Researcher: The target is a tail assembly chaperone: MANTNRRGANTTPEDDAASTTDEPDLDKATVELKWAGLTFTIPKRRGRWPVSALRDFARGRNYEAVVTLIGGEKPWQKLAEKCPTGDAFDEFLDYVRGVIEKECVL

The starting nanobody is: QVQLQESGGGLVQAGGSLRLSCAASGTTVSIRYMGWYRQAPGKERELVAGITTGGSTNYADSVKSRFTISRDNAKNTVYLQMNSLKPEDTAVYYCAALKNPDSVMGYWGQGTQVTVSS

Predicted complex (target, then binder):
């Protein structure tokens, strides 16, 4: 969220420059993943996803890509406690796939 | 869940042919794109060929005219006919299935080895 102004100027009040808009700012929009009592937030627009996640998706590394997309090691550790087996993690991946297809802008 | 089963890989001499098959099964959502990717040792996985349910195809430049992708819509099965094989075609070939051509999270098979000897 705060890093959506990478191309903009510094962190002055103009970080709220987009805050004057009544229309959705897709560059700042997010989607929540709620699963098994956990909540993860990902960018709504695929153009704001980490390039490493995009590369991993393109190479069929869905596990690695989703771990990166939800924020890396810390969220992964919480997720691993709830998904202790490969089957459980596959169920999480199916959930994420559904949310991305329904709610993200690709 | 969708599961993909590849078959048809093996060892073949340069100039020879192989035919790969990939059957999709399981709790299907509307799979509208299937394709083949390959990964040679030390290289990144690359698209080889893809096909939509409507029959539109795409190919990597390196395999055009030698490989043909086809689809049996009734069985959610795709085939890759590989002719005039070269040693550089040696790789693990992976089947992939997508809801749409622009989908991000695909389903992937375990891969089948193709080895082309000179």

Where do they meet?

Modeller: At a mostly helical site. Numbering each chain sequentially, binder CDR3 lies against a hydrophobic patch around target F57, bordered by target N62, R97 and E101. The binder's framework meets target R55, R59 and G60. Structures and outcomes alike are computed, with no laboratory measurement behind them.

Researcher: Each step is compared with the parent, the best design so far. Binder V104, in CDR3, rests against target W49, F57 and L106. What does V104->W do?

Modeller: It is predicted to be strongly deleterious. No reliable complex emerges, so contacts cannot explain it, but the indole may be too bulky for the space valine fills.

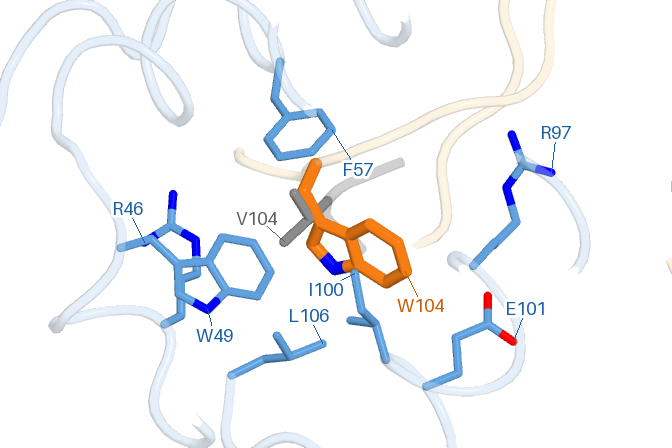
V104->W, with the old side chain gray, the new one orange, and target residues including W49, F57 and L106 blue. Throughout, dashed lines are the polar contacts of just the one model drawn; a bond that most other predictions lack is treated as absent in the text.

Researcher: And V104->A, against those same three target residues?

Modeller: This substitution is predicted to be deleterious. Alanine keeps target W49 and F57 but loses L106. Together with tryptophan's result, that suggests a hydrophobic space suited to a medium-sized side chain.

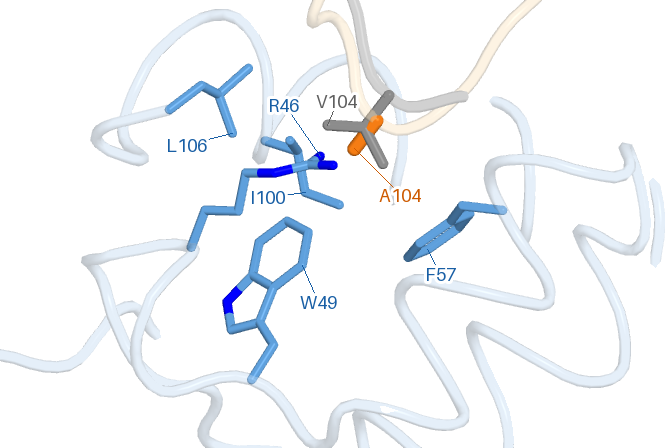
V104->A beside target W49, F57 and L106.

Researcher: What about Y33->W/D102->E, in CDR1 and CDR3? Neither original residue touches the target consistently.

Modeller: The pair is predicted to be beneficial and becomes the parent. Binder W33 makes no steady contact, E102 grazes target L106, and binder S103 gains a hydrogen bond to target E101. The loop may sit better, though neither substitution can be credited alone.

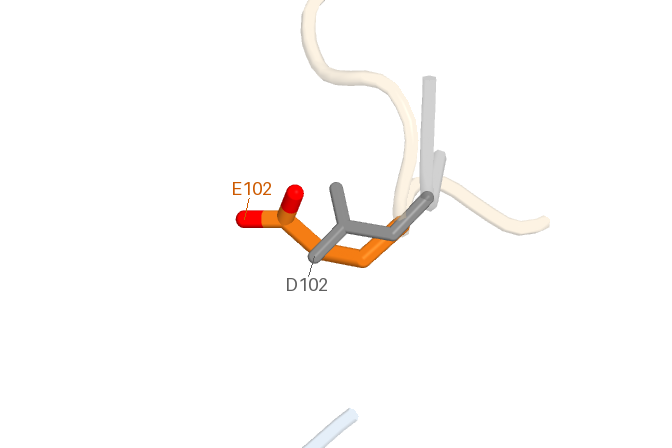
D102->E, with no target residue near enough to draw.

Researcher: Binder Y107, in CDR3, lies against target R97. How does Y107->Q fare?

Modeller: It is predicted to be deleterious. Glutamine still touches target R97, but an aromatic ring probably offers arginine's flat, charged group a better surface.

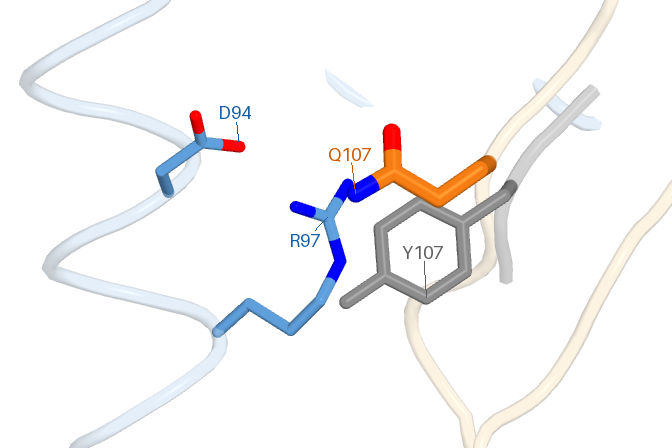
Y107->Q with target D94 and R97.

Researcher: Binder M105, in CDR3, contacts target F57, N62, V66, L93, V96, R97 and I100, and its backbone hydrogen-bonds to R97. What about M105->Y?

Modeller: The prediction is strongly deleterious, with no dependable placement of the binder. A rigid ring with a polar hydroxyl may not fit a pocket that flexible methionine can follow.

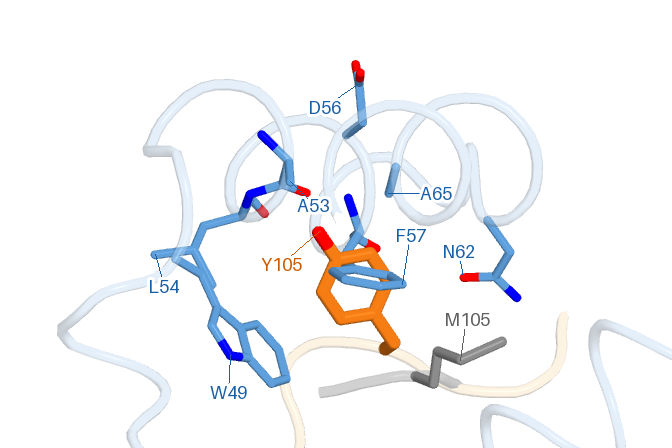
M105->Y laid onto the earlier design's pose, near target W49, L54, F57 and N62.

Researcher: In CDR3, binder L98 has no steady contact and E102 only brushes target L106. What follows from L98->G/E102->D?

Modeller: That step is predicted to be strongly deleterious. Neither new residue engages the target, and hydrogen bonds vanish between binder S103 and target E101, and between binder G106 and target R97. Glycine may loosen the loop, but the return to aspartate could also matter.

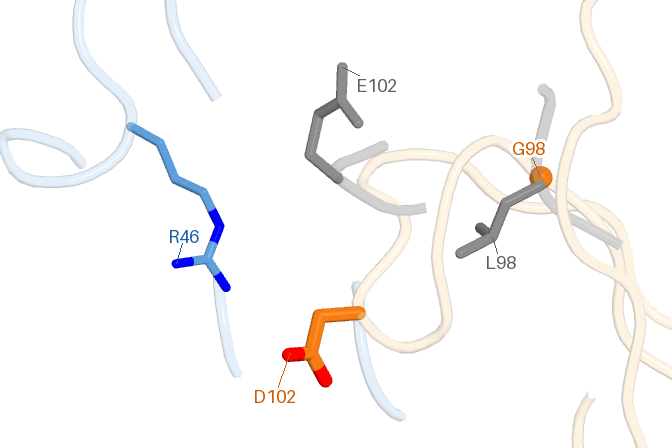
L98->G/E102->D with target R46, the old binder laid onto the new pose.

Researcher: Binder N100, also in CDR3, only just reaches target E101. And N100->R?

Modeller: It is predicted to be beneficial and is carried forward. Arginine forms a salt bridge with target E101, and binder K99 settles against that glutamate, although binder M105 loses target V96. Greater reach and a complementary charge likely explain the gain.

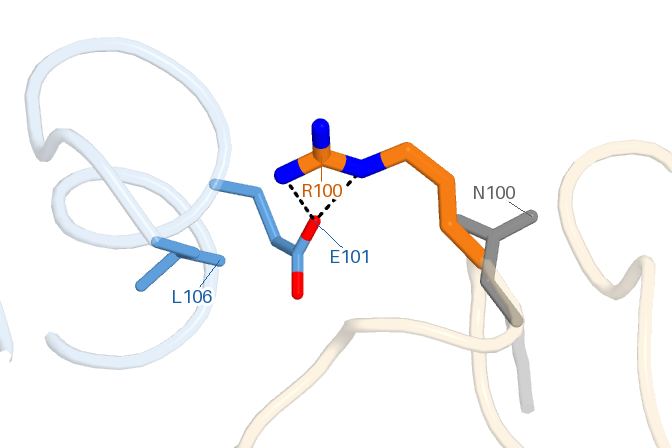
N100->R with target E101 and L106.

Researcher: What does Y107->W do where tyrosine lies against target R97?

Modeller: Tryptophan is predicted to be beneficial and joins the parent. Its partner is still target R97. The broader ring plausibly improves cation–pi stacking, which would also fit glutamine's result.

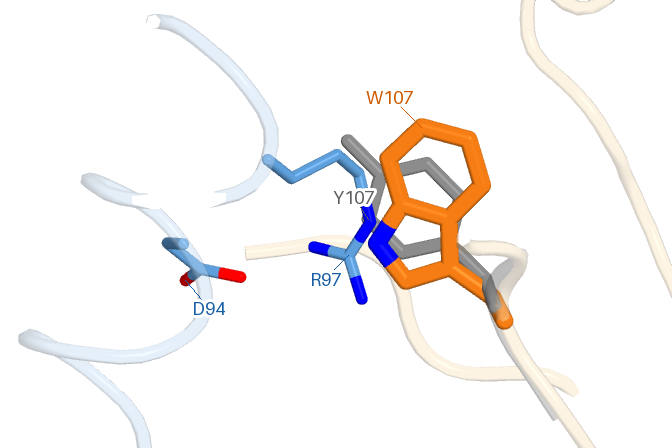
Y107->W with target D94 and R97.

Researcher: Binder M105 now touches target F57, N62, V66, L93 and R97. How about M105->W?

Modeller: A strongly deleterious effect is predicted, and the binding arrangement becomes uncertain. As with tyrosine, the pocket seems unable to take a large ring.

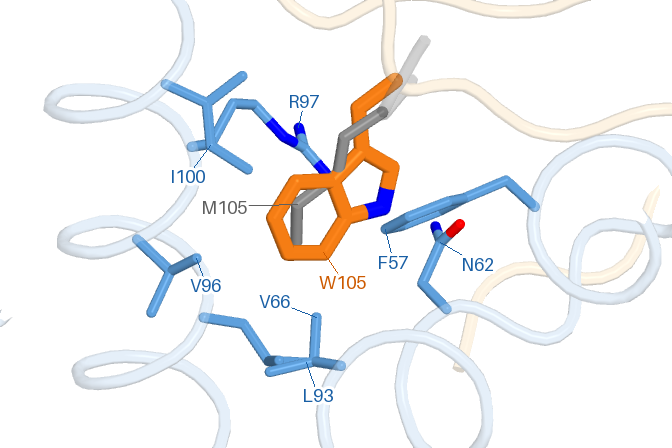
M105->W among target F57, N62, V66, L93 and R97.

Researcher: In CDR3, binder K99 leans on target E101, while binder P101 has no steady partner. What about K99->R/P101->R?

Modeller: Together they are predicted to be deleterious. Binder R99 still meets target E101, and binder R101 finds no lasting contact. The pose shifts: binder M105 gains target V96 and I100, but binder R100 loses a hydrogen bond to the target E101 backbone. Removing proline or crowding positive charges might disturb the loop.

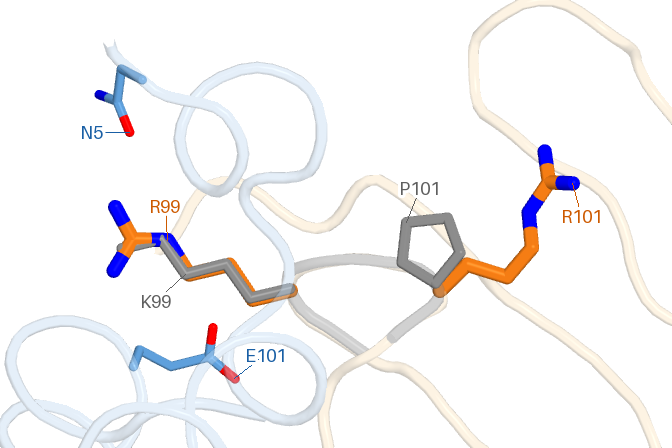
K99->R/P101->R with target N5 and E101.

Researcher: Binder S103 hydrogen-bonds to target E101. What happens with S103->G?

Modeller: It is predicted to be strongly deleterious. Glycine hardly reaches target E101, and binder K99 loses its contact there, though binder M105 gains target V96 and I100. The missing hydroxyl probably matters, perhaps along with added flexibility.

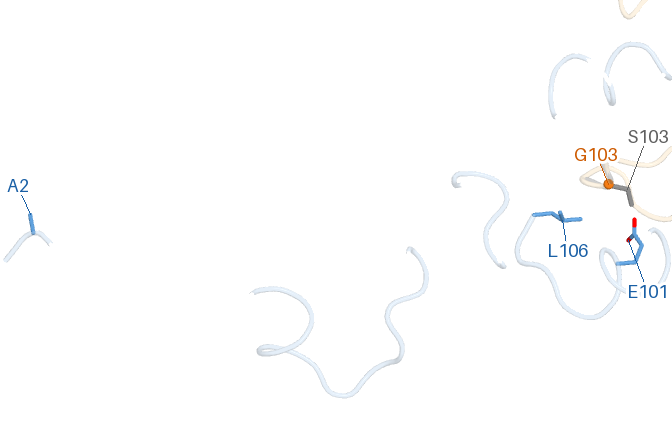
S103->G with target A2, E101 and L106.

Researcher: Binder N58, in CDR2, makes no steady contact, and the binder G106 backbone hydrogen-bonds to target N62 and R97. And N58->P/G106->A?

Modeller: This step is predicted to be neutral, so the parent stays. Proline has no steady partner, and alanine keeps both bonds, which need no side chain. Binder E44 gains a salt bridge to target R61, perhaps offsetting the hydrogen bond and packing that binder R45 and W108, respectively, lose at target R59.

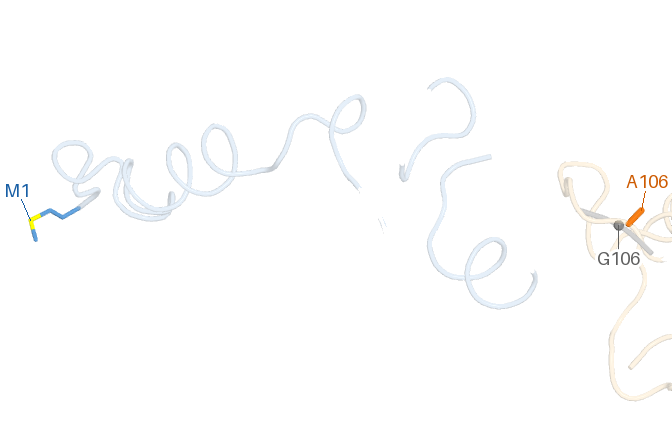
G106->A with target M1.

Researcher: Binder W33 now grazes target M1, and binder M105 occupies its pocket by target F57 and L93. What about W33->Y/M105->L?

Modeller: The combination is predicted to be strongly deleterious. Tyrosine has no steady contact, leucine trades target L93 for V96, and binder V104 gains target I100. Binder R100 loses its hydrogen bond to the target E101 backbone, and binder G106 its bond to target R97. Branched leucine may seat the loop differently, but its effect is not isolated.

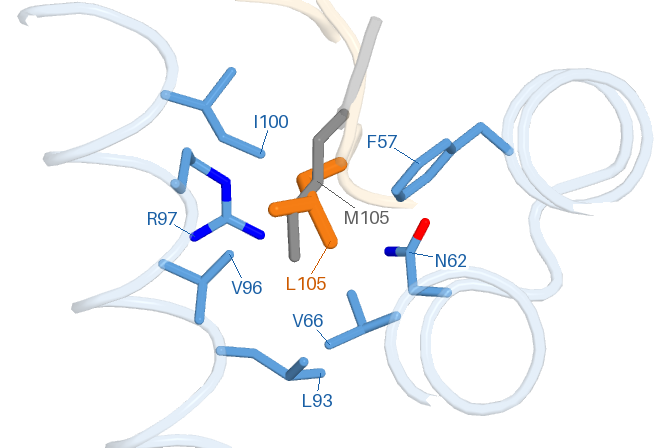
M105->L among target F57, V66, L93, V96 and R97.

Researcher: Binder E102 brushes target L106, and binder W107 covers target R97. How does E102->N/W107->D fare?

Modeller: It is predicted to be strongly deleterious, leaving no trustworthy pose. Losing the ring fits the earlier results at binder position 107, although asparagine may contribute.

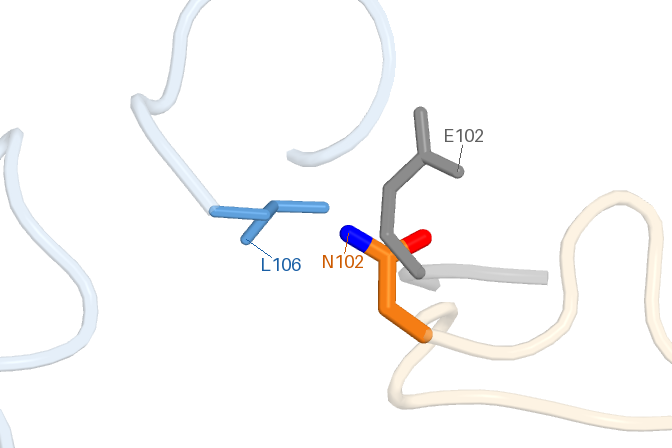
E102->N with target L106.

Researcher: And S103->R, replacing the serine bonded to target E101?

Modeller: This too is predicted to be strongly deleterious. The binder cannot be placed with confidence. Despite its complementary charge, arginine may lack room here.

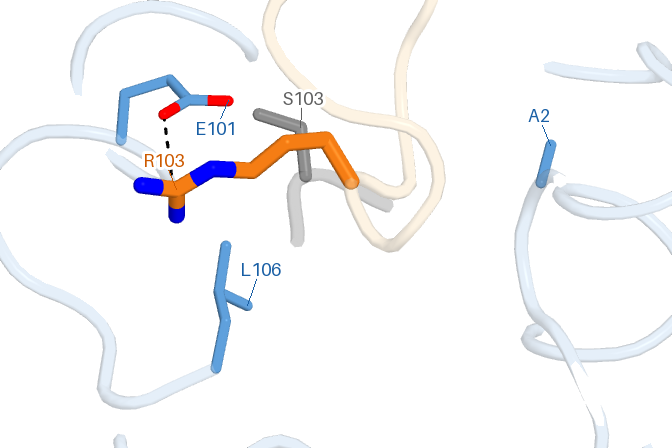
S103->R with target A2, E101 and L106.

Researcher: Binder R100 and S103 both hydrogen-bond to target E101, with arginine adding a salt bridge. What about R100->M/S103->H?

Modeller: The predicted effect is strongly deleterious. In a shifted pose, methionine lies against target I100, E101 and L106, while histidine skims target F57 and A58. Binder K99 gains a salt bridge to target E101 and binder E102 meets target R46, but binder G106 loses its bond to target R97. The new contacts apparently cannot replace the original polar network.

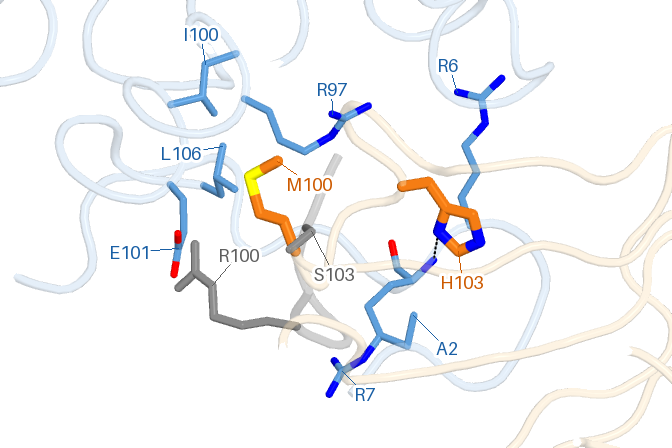
R100->M/S103->H with target residues including R97, I100, E101 and L106.

Researcher: Which design is best overall?

Modeller: The one carrying Y33->W/N100->R/D102->E/Y107->W, predicted to be far better than the start, with a confidently modelled interface: QVQLQESGGGLVQAGGSLRLSCAASGTTVSIRWMGWYRQAPGKERELVAGITTGGSTNYADSVKSRFTISRDNAKNTVYLQMNSLKPEDTAVYYCAALKRPESVMGWWGQGTQVTVSS

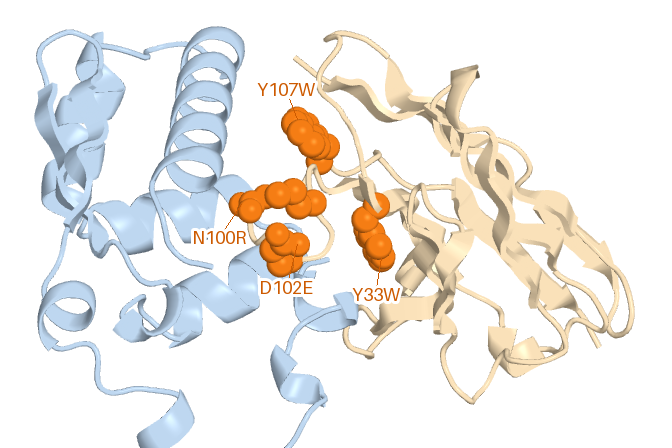
The final complex, with the target pale blue, the binder pale orange, and side chains that differ from the start as orange spheres.

Researcher: What does this target want from a binder?

Modeller: The predictions favor a CDR3 with closely fitted hydrophobic side chains: valine at 104 against target W49 and F57, and flexible methionine at 105 among target F57, V66 and L93. Target E101 is best met by arginine at binder 100 and a small hydrogen-bonding serine at 103. Target R97 favors a broad aromatic at binder 107, alongside backbone bonds from 105 and 106. In the framework, binder E44 pairs with target R55 and R59, and binder R45 and W108 also contact R59, though no substitution tests these.

The predictions argue against large rings at binder 104 or 105, shrinking 104, replacing serine at 103, and removing the ring at 107. Extra positive charge appears to help only where it fits and reaches the target's glutamate.